The binder covers a largely helical surface on a tetratricopeptide repeat protein from Clostridium beijerinckii, running from the N-terminal helices to a patch rich in tyrosines. It is a three-helix minibinder of 63 residues. All structures and binding effects here are computed with a model, and none is measured.

Target sequence: MNIETELIKKEIRENIRILINDKKLREAMNLIEEYAKIDSEDIEVYSMKSIVLILQDNMDEAEKIINKGLSIDAENFDLNYNLAYLYEKMGKLSYALKCYKKALENCNDEESKANIKNYIETISAEYSFADMKDRKKNSFFCETRNG

Starting binder: MSERQKLIEKILARIMKKKGLSREWYSYVLEAIREAFEERKKSGGKSIRNFAAQARAEEEEDQ

Predicted structure:
């Protein structure tokens, strides 16, 4: 009996996930690279690579990989979420908000929706607070002497 | 020998040259993908969340 390729792929992805959980990131990437040779457009490849790259603090390459995957499936939940997370870690809060909102549109899981809404709220508050601090700083230098 | 089972023997010889496997189930699917990666690393492998959620959860643990 032939083993269906999709079942085999699923088991290999589980191997990759375990390696990532164990922080064996070099091994994980090597296995991802070999896995990718099955199908160069497998969207899971881009999701897995991006997480490894983010965990390695290689933000520029992670962004490239995510955008490459989004060129295949722009609505993909995992990739939009990964991009939002990446921008958040980079401090690019307005970009992160846009990506979280896009991920929310494509989310099918109620727990994930609730979490993403909370992230959006938190980041929006941080973004507004940072903007308010900048205004106060400028106002402070203009000063109290007017009064 | 590992390096993740020699990249799961070059991903089951590229899934038996794109025919989905066969060849007498290539060493019984390379030993049932090395015994379900050592029984999902001793049952520590719970439901697999999406990778992004894992990354965020680990960030929160580092707080």

At the outset, the binder's first helix lies against target Ile8, Ile12, Leu31 and Ile38. Its third helix reaches from target Arg17 and Ile20 across to Tyr81 and Tyr85. Each variant is made from the parent sequence, meaning the best design so far.

## Variant 1: L12M and R56W

Binder Leu12, in the first helix, rests on target Ile8. Arg56, in the third, lies against target Tyr85 and Tyr119 and forms a salt bridge with Glu88. The predicted binding call for L12M with R56W is a loss. No reliable pose emerges. Tryptophan cannot keep the salt bridge, which may matter, but the two mutations are not separated.

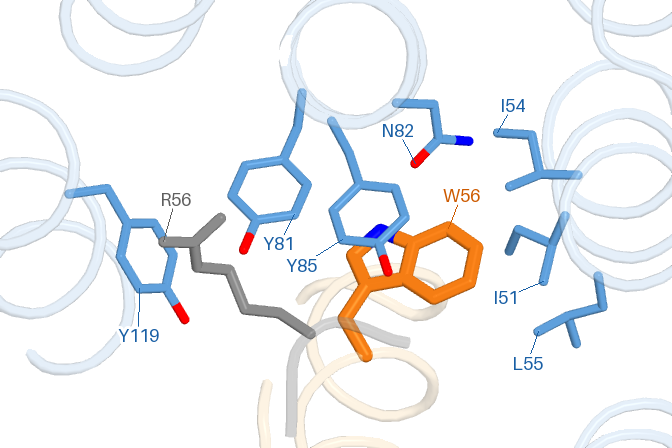
R56W near target Tyr81, Tyr85 and Tyr119, with the old side chain gray, the new one orange and target residues blue. These views use one predicted model apiece and draw its polar contacts as dashes; only those that persist from model to model count as bonds in the text.

## Variant 2: L21I and R40Y

The binder's loop residue Leu21 touches target Ile8, while Arg40 in the second helix grazes target Glu14 and Ile18. The computed effect of L21I and R40Y on binding is a reduction. The model cannot place this binder with confidence, so no contacts explain the result.

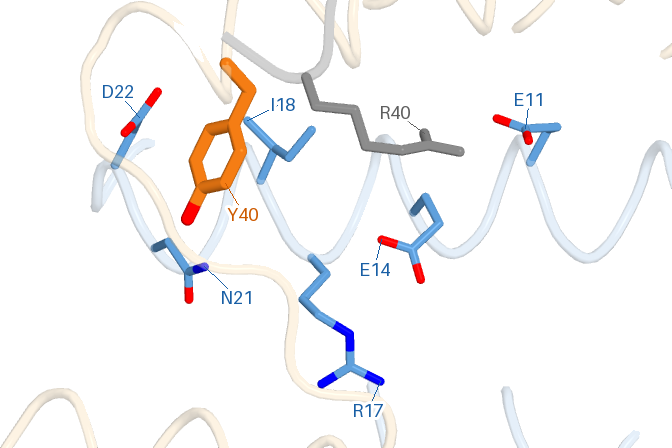
R40Y laid onto the earlier design's pose, near target Glu11, Glu14, Arg17 and Ile18.

## Variant 3: L12H

L12H alone changes the binder leucine that sits on target Ile8. The binder bearing it is predicted to underperform the parent sequence, and its docking is uncertain. A polar ring is probably a poor partner for isoleucine. Methionine here also appeared in a losing variant, so leucine's shape may count too.

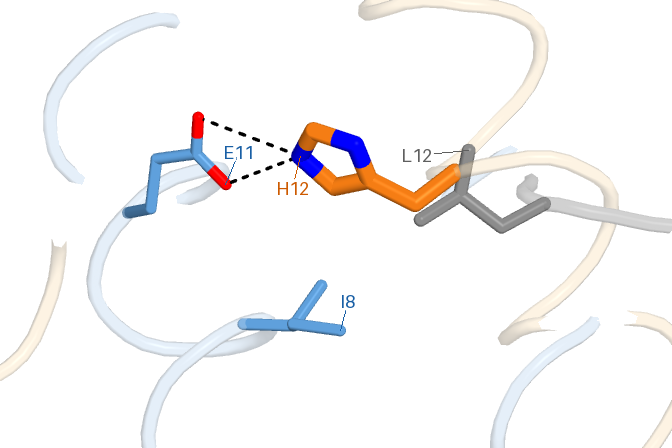
L12H beside target Ile8 and Glu11.

## Variant 4: I11A, I15V, L21R and I48P

In the binder's first helix, Ile11 contacts target Ile12, Glu34, Tyr35 and Ile38, and Ile15 contacts Thr5, Ile8 and Ile38. In its loops, Leu21 meets target Ile8 and Ile48 meets Arg17. The modelled call for I11A, I15V, L21R and I48P together is a loss, with no dependable pose. Trimmed side chains, a new charge and a backbone-restricting proline arrive at once, so the cause is unresolved.

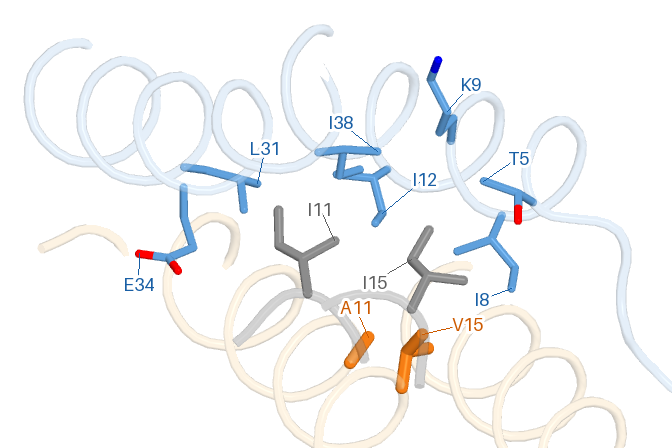
I15V and I11A laid onto the earlier design's pose, near target Thr5, Ile8, Ile12 and Ile38.

## Variant 5: R49Y and F51I

Binder Arg49, in the second loop, hydrogen bonds through its backbone to target Arg17. Phe51, in the third helix, sits among target Arg17, Ile20, Met48 and Ile51. The predicted effect of R49Y with F51I is neutral.

Tyr49 reaches target Phe77, Tyr81, Ser112 and Ile116. The binder's new Ile51 keeps target Arg17 and Ile20 and adds Asn21, but leaves Met48 and Ile51. New aromatic packing may offset a less filled pocket.

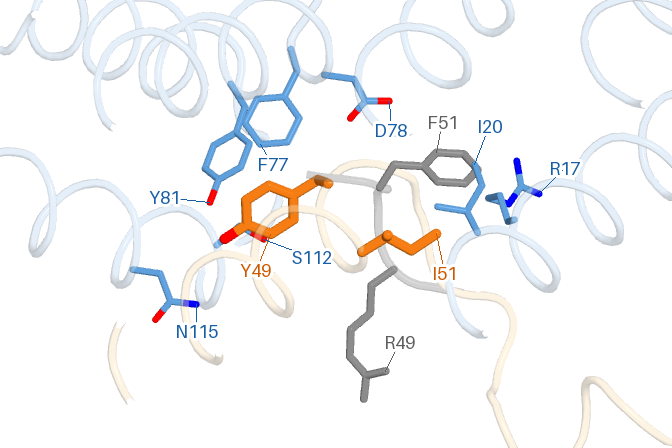
F51I and R49Y with target Arg17, Ile20, Phe77, Tyr81 and Ser112.

## Variant 6: K18I and A55L

Binder Lys18, in the first helix, has no lasting target contact, and Ala55, in the third, sits against target Tyr85. The binder bearing K18I and A55L is predicted to fall far below the parent sequence. It finds no convincing pose. Leucine may be too bulky for the space beside the tyrosine, although K18I could also contribute.

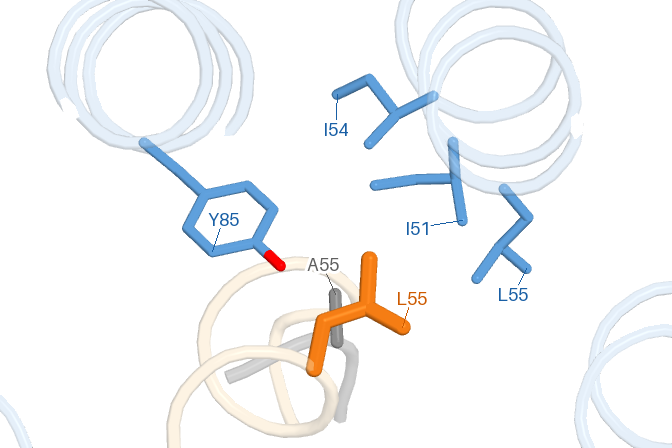
A55L among target Ile51, Ile54, Leu55 and Tyr85.

## Variant 7: F51W and Q54L

Binder Phe51 occupies the pocket of target Arg17, Ile20, Met48 and Ile51, and Gln54, a turn along, only brushes target Asn21. The predicted call for F51W with Q54L is a gain, and this becomes the parent sequence.

Trp51 keeps the old contacts, adds target Ile16 and Ser47, and hydrogen bonds to Glu44. Leu54 settles on target Arg17 and Ile20. The indole offers more surface and a donor that phenylalanine lacks, while leucine suits the nonpolar stem of arginine. Either or both could explain the gain.

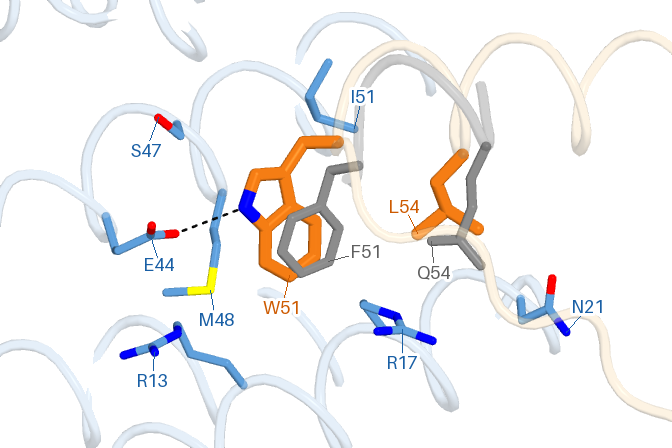
F51W and Q54L with target Arg17, Asn21, Glu44, Ser47, Met48 and Ile51.

## Variant 8: I8A and A36G

The binder's Ile8, in the first helix, is pressed against target Ile12, Asn15 and Leu31. Ala36, in the second, skims target Asn15. The computed effect of I8A with A36G is a large improvement, and both mutations are carried forward.

The pose shifts. Ala8 only grazes target Ile8, and Gly36 lightly touches target Asn15 and Ile18. Binder Arg4 leaves target Leu19 and Leu31 for a salt bridge with Glu11, and binder Ile11 moves onto target Glu4 and Ile8. Removing bulk apparently lets the helices seat differently, since neither new residue offers much contact itself.

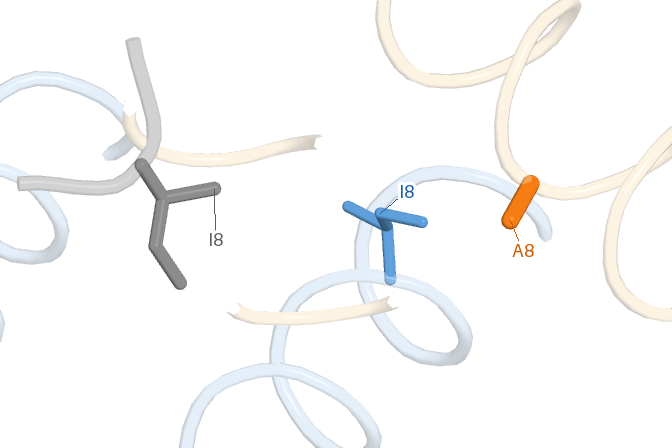
I8A near target Ile8, with the old binder laid onto the new pose.

## Variant 9: R49K

Binder Arg49 still holds target Arg17 through a backbone hydrogen bond. The binder bearing R49K is predicted to perform like the parent sequence, which stays. Lysine keeps both the bond and the charge. Together with the tyrosine tried earlier, this suggests a tolerant position.

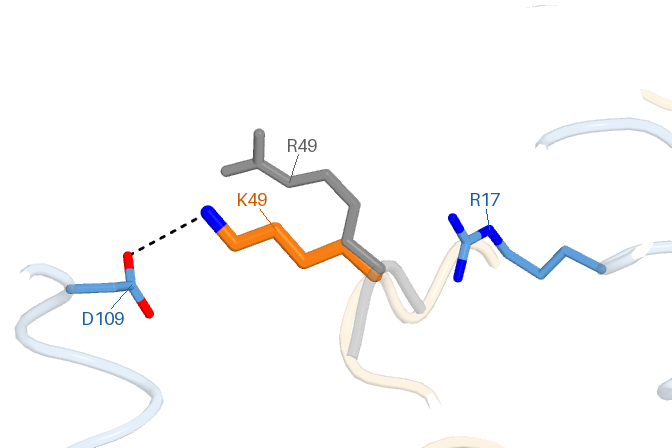
R49K with target Arg17 and Asp109.

## Variant 10: E58V

Binder Glu58, in the third helix, now lies against target Asn21. The modelled binding call for E58V is a gain, and the mutation joins the parent sequence.

Val58 contacts target Ile20, Asn21, Lys23 and Leu55. Alongside it, binder Leu54 picks up target Asn21 and Glu59 picks up Leu55. A compact hydrophobic group seems to fit between the target's isoleucine and leucine better than a carboxylate does.

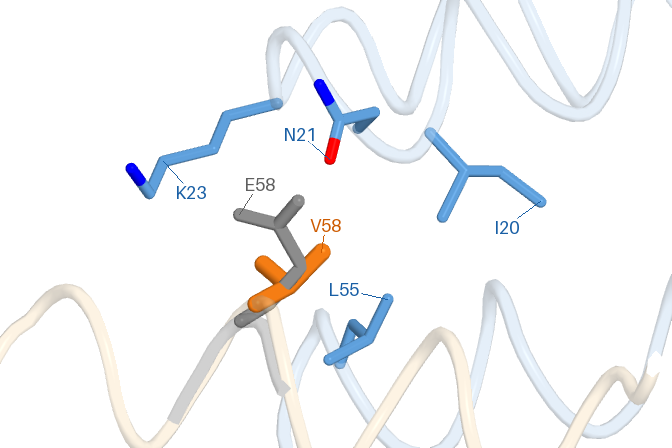
E58V with target Ile20, Asn21, Lys23 and Leu55.

## Variant 11: R4T, R14F, V29T and L54M

Binder Arg4 and Arg14 form salt bridges with target Glu11 and Glu4, respectively. Val29, in the second helix, touches target Ile12, and Leu54 covers target Arg17, Ile20 and Asn21. The predicted effect of R4T, R14F, V29T and L54M is a large reduction.

Thr4 makes no steady contact, Phe14 lies on target Ile8, Thr29 hardly reaches target Leu31, and Met54 lets go of target Asn21. Losing the salt bridges along this acidic helix is a plausible cause, though the weakened packing may share the blame.

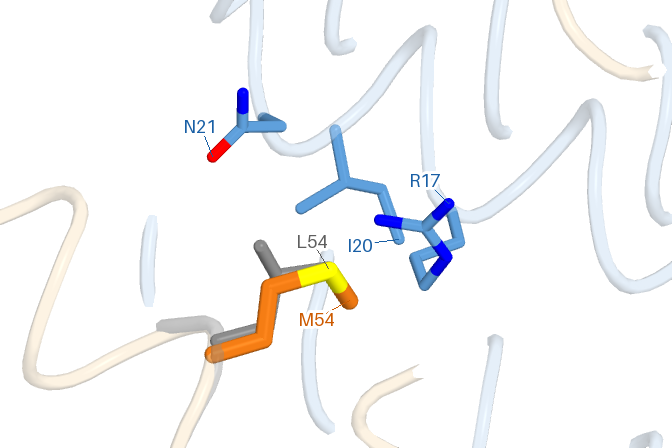
L54M with target Arg17, Ile20 and Asn21.

## Variant 12: L54H and V58K

Binder Leu54 and Val58 share target Ile20 and Asn21, with the leucine also on Arg17 and the valine on Lys23 and Leu55. The binder bearing L54H and V58K is predicted to underperform the parent sequence by a wide margin.

His54 hydrogen bonds to the backbone of target Arg17, and both new residues touch Asn21, but neither covers Ile20 or Leu55. The added bond probably cannot repay the lost hydrophobic packing, and Lys58 brings positive charge toward target Lys23.

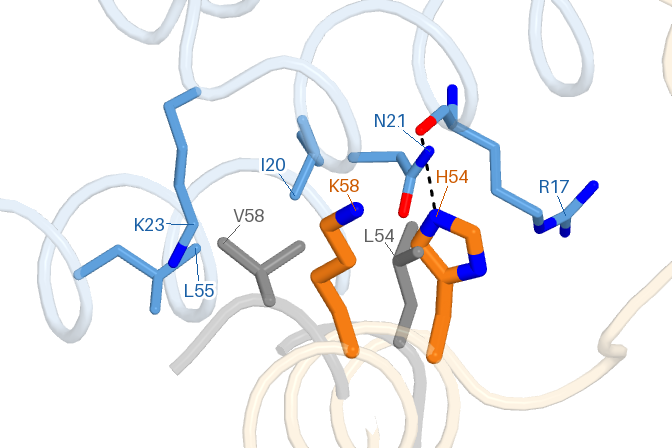
L54H and V58K with target Arg17, Ile20, Asn21, Lys23 and Leu55.

## Variant 13: N50D

Binder Asn50, just before the third helix, leans on target Tyr81. The computed binding call for N50D is no change, so asparagine stays. Asp50 keeps that contact, adds target Phe77 and hydrogen bonds to Ser112, but it also sits near the like-charged Asp78. These effects may cancel.

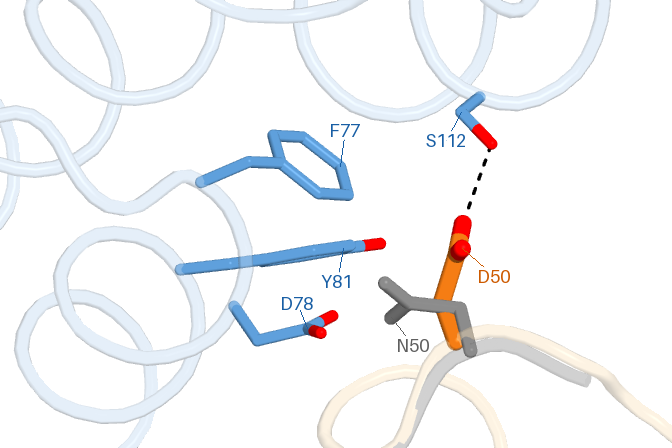
N50D with target Phe77, Asp78, Tyr81 and Ser112.

## Variant 14: Y28R and F37H

In the binder's second helix, Tyr28 lies across target Asn30, Leu31 and Glu34, and Phe37 touches target Glu11. The modelled effect of Y28R with F37H is neutral, and neither is kept. Arg28 trades packing for a salt bridge with target Glu34, perhaps offset by nearby Lys37. His37 has no persistent contact, suggesting that the phenylalanine contributes little.

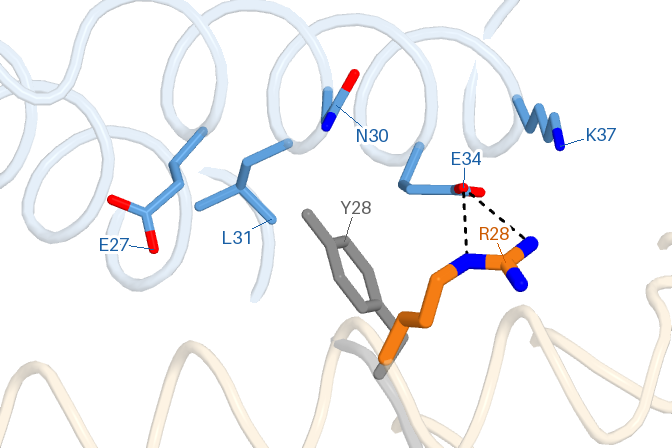
Y28R with target Asn30, Leu31, Glu34 and Lys37.

## Variant 15: A32V and F37Y

Binder Ala32 touches target Leu31 and hydrogen bonds through its backbone to Asn15, while Phe37 rests on target Glu11. The binder bearing A32V and F37Y is predicted to match the parent sequence, which is retained. Val32 contacts the same target residues without the hydrogen bond, and Tyr37 loses touch with the target. Both positions appear forgiving.

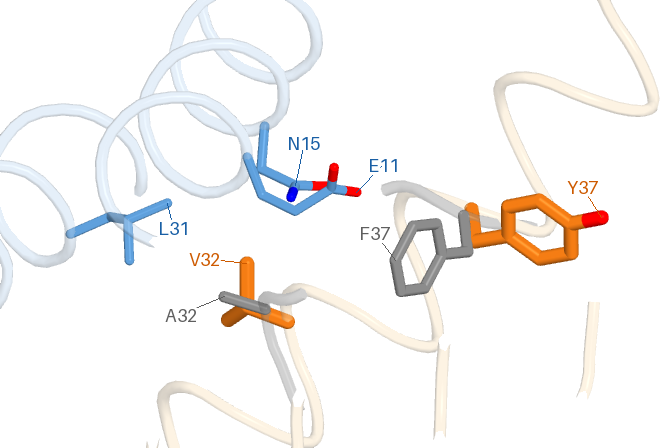
A32V and F37Y with target Glu11, Asn15 and Leu31.

## Variant 16: I11A, I15V, E39Y and S47I

Binder Ile11 contacts target Glu4 and Ile8, and Ile15 contacts Ile8 and Ile38. Glu39, in the second helix, lies on target Ile18 close to the like-charged Asp22, and the loop residue Ser47 hydrogen bonds to target Glu14. The predicted call for I11A, I15V, E39Y and S47I is a gain, and all four are carried forward.

Ala11 and Val15 both touch target Glu4 and Ile8. Tyr39 keeps target Ile18 and hydrogen bonds to Asn21, while Ile47 lies against target Arg17 and Asn21. Relieved repulsion and added packing could both help, though no mutation is isolated. I11A and I15V also belonged to the losing variant 4, so their effect may depend on the pose or on the accompanying mutations.

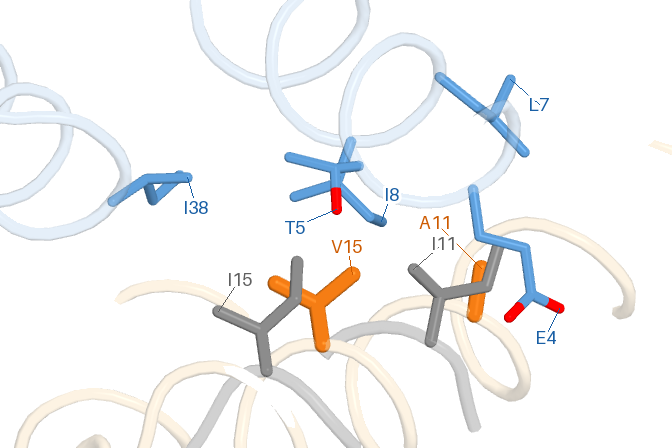
I15V and I11A with target Glu4, Thr5, Ile8 and Ile38.

## Variant 17: A32T and I33F

Binder Ala32 sits on target Leu31, and Ile33 on target Glu11. The computed effect of A32T with I33F is neutral, leaving the parent sequence unchanged. Thr32 gains a backbone hydrogen bond to target Asn15 as binder Gly36 loses its own. Phe33 extends to target Ile8 and Ile12, and the contacts do not explain why this brings no predicted benefit.

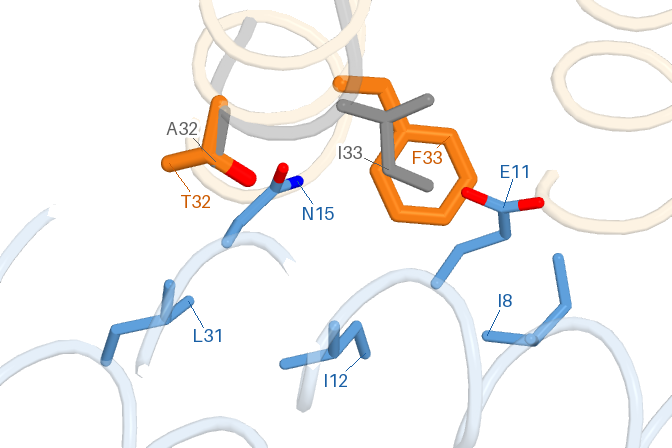
I33F and A32T with target Ile8, Glu11, Ile12, Asn15 and Leu31.

## The final design

The best design is variant 16, carrying I8A, I11A, I15V, A36G, E39Y, S47I, F51W, Q54L and E58V. It is predicted to bind far better than the starting binder, with a confidently modelled interface.

Final sequence: MSERQKLAEKALARVMKKKGLSREWYSYVLEAIREGFEYRKKSGGKIIRNWAALARAVEEEDQ

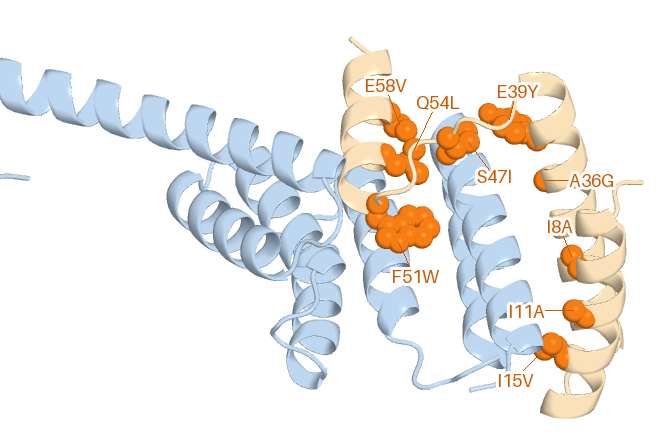
The final complex, with the target pale blue, the binder pale orange and side chains that differ from the start as orange spheres.

## What this target wants

The predictions favor a hydrophobic stripe along the binder's third helix. Trp51 fills the pocket by target Ile20, Met48 and Ile51 and bonds to Glu44, while Leu54 and Val58 cover target Ile20 and, through the valine, Leu55. Valine at 58 is the only gain traced to a single mutation. Nearby, binder Tyr39 and Ile47 add contacts around target Arg17, Ile18 and Asn21.

The favored design keeps complementary charges at the edges: binder Arg4 and Arg14 against target Glu11 and Glu4, and Arg56 against Glu88. Small residues at binder positions 8 and 36 accompany the largest predicted gain, and the shifted pose also accommodates smaller ones at 11 and 15. Binder positions 32, 37, 49 and 50 seem tolerant.

The predictions argue against histidine in place of binder Leu12. More tentatively, because these changes came in groups, they disfavor polar residues at binder positions 54 and 58, extra bulk at 55, and removing the arginines at 4, 14 and 56.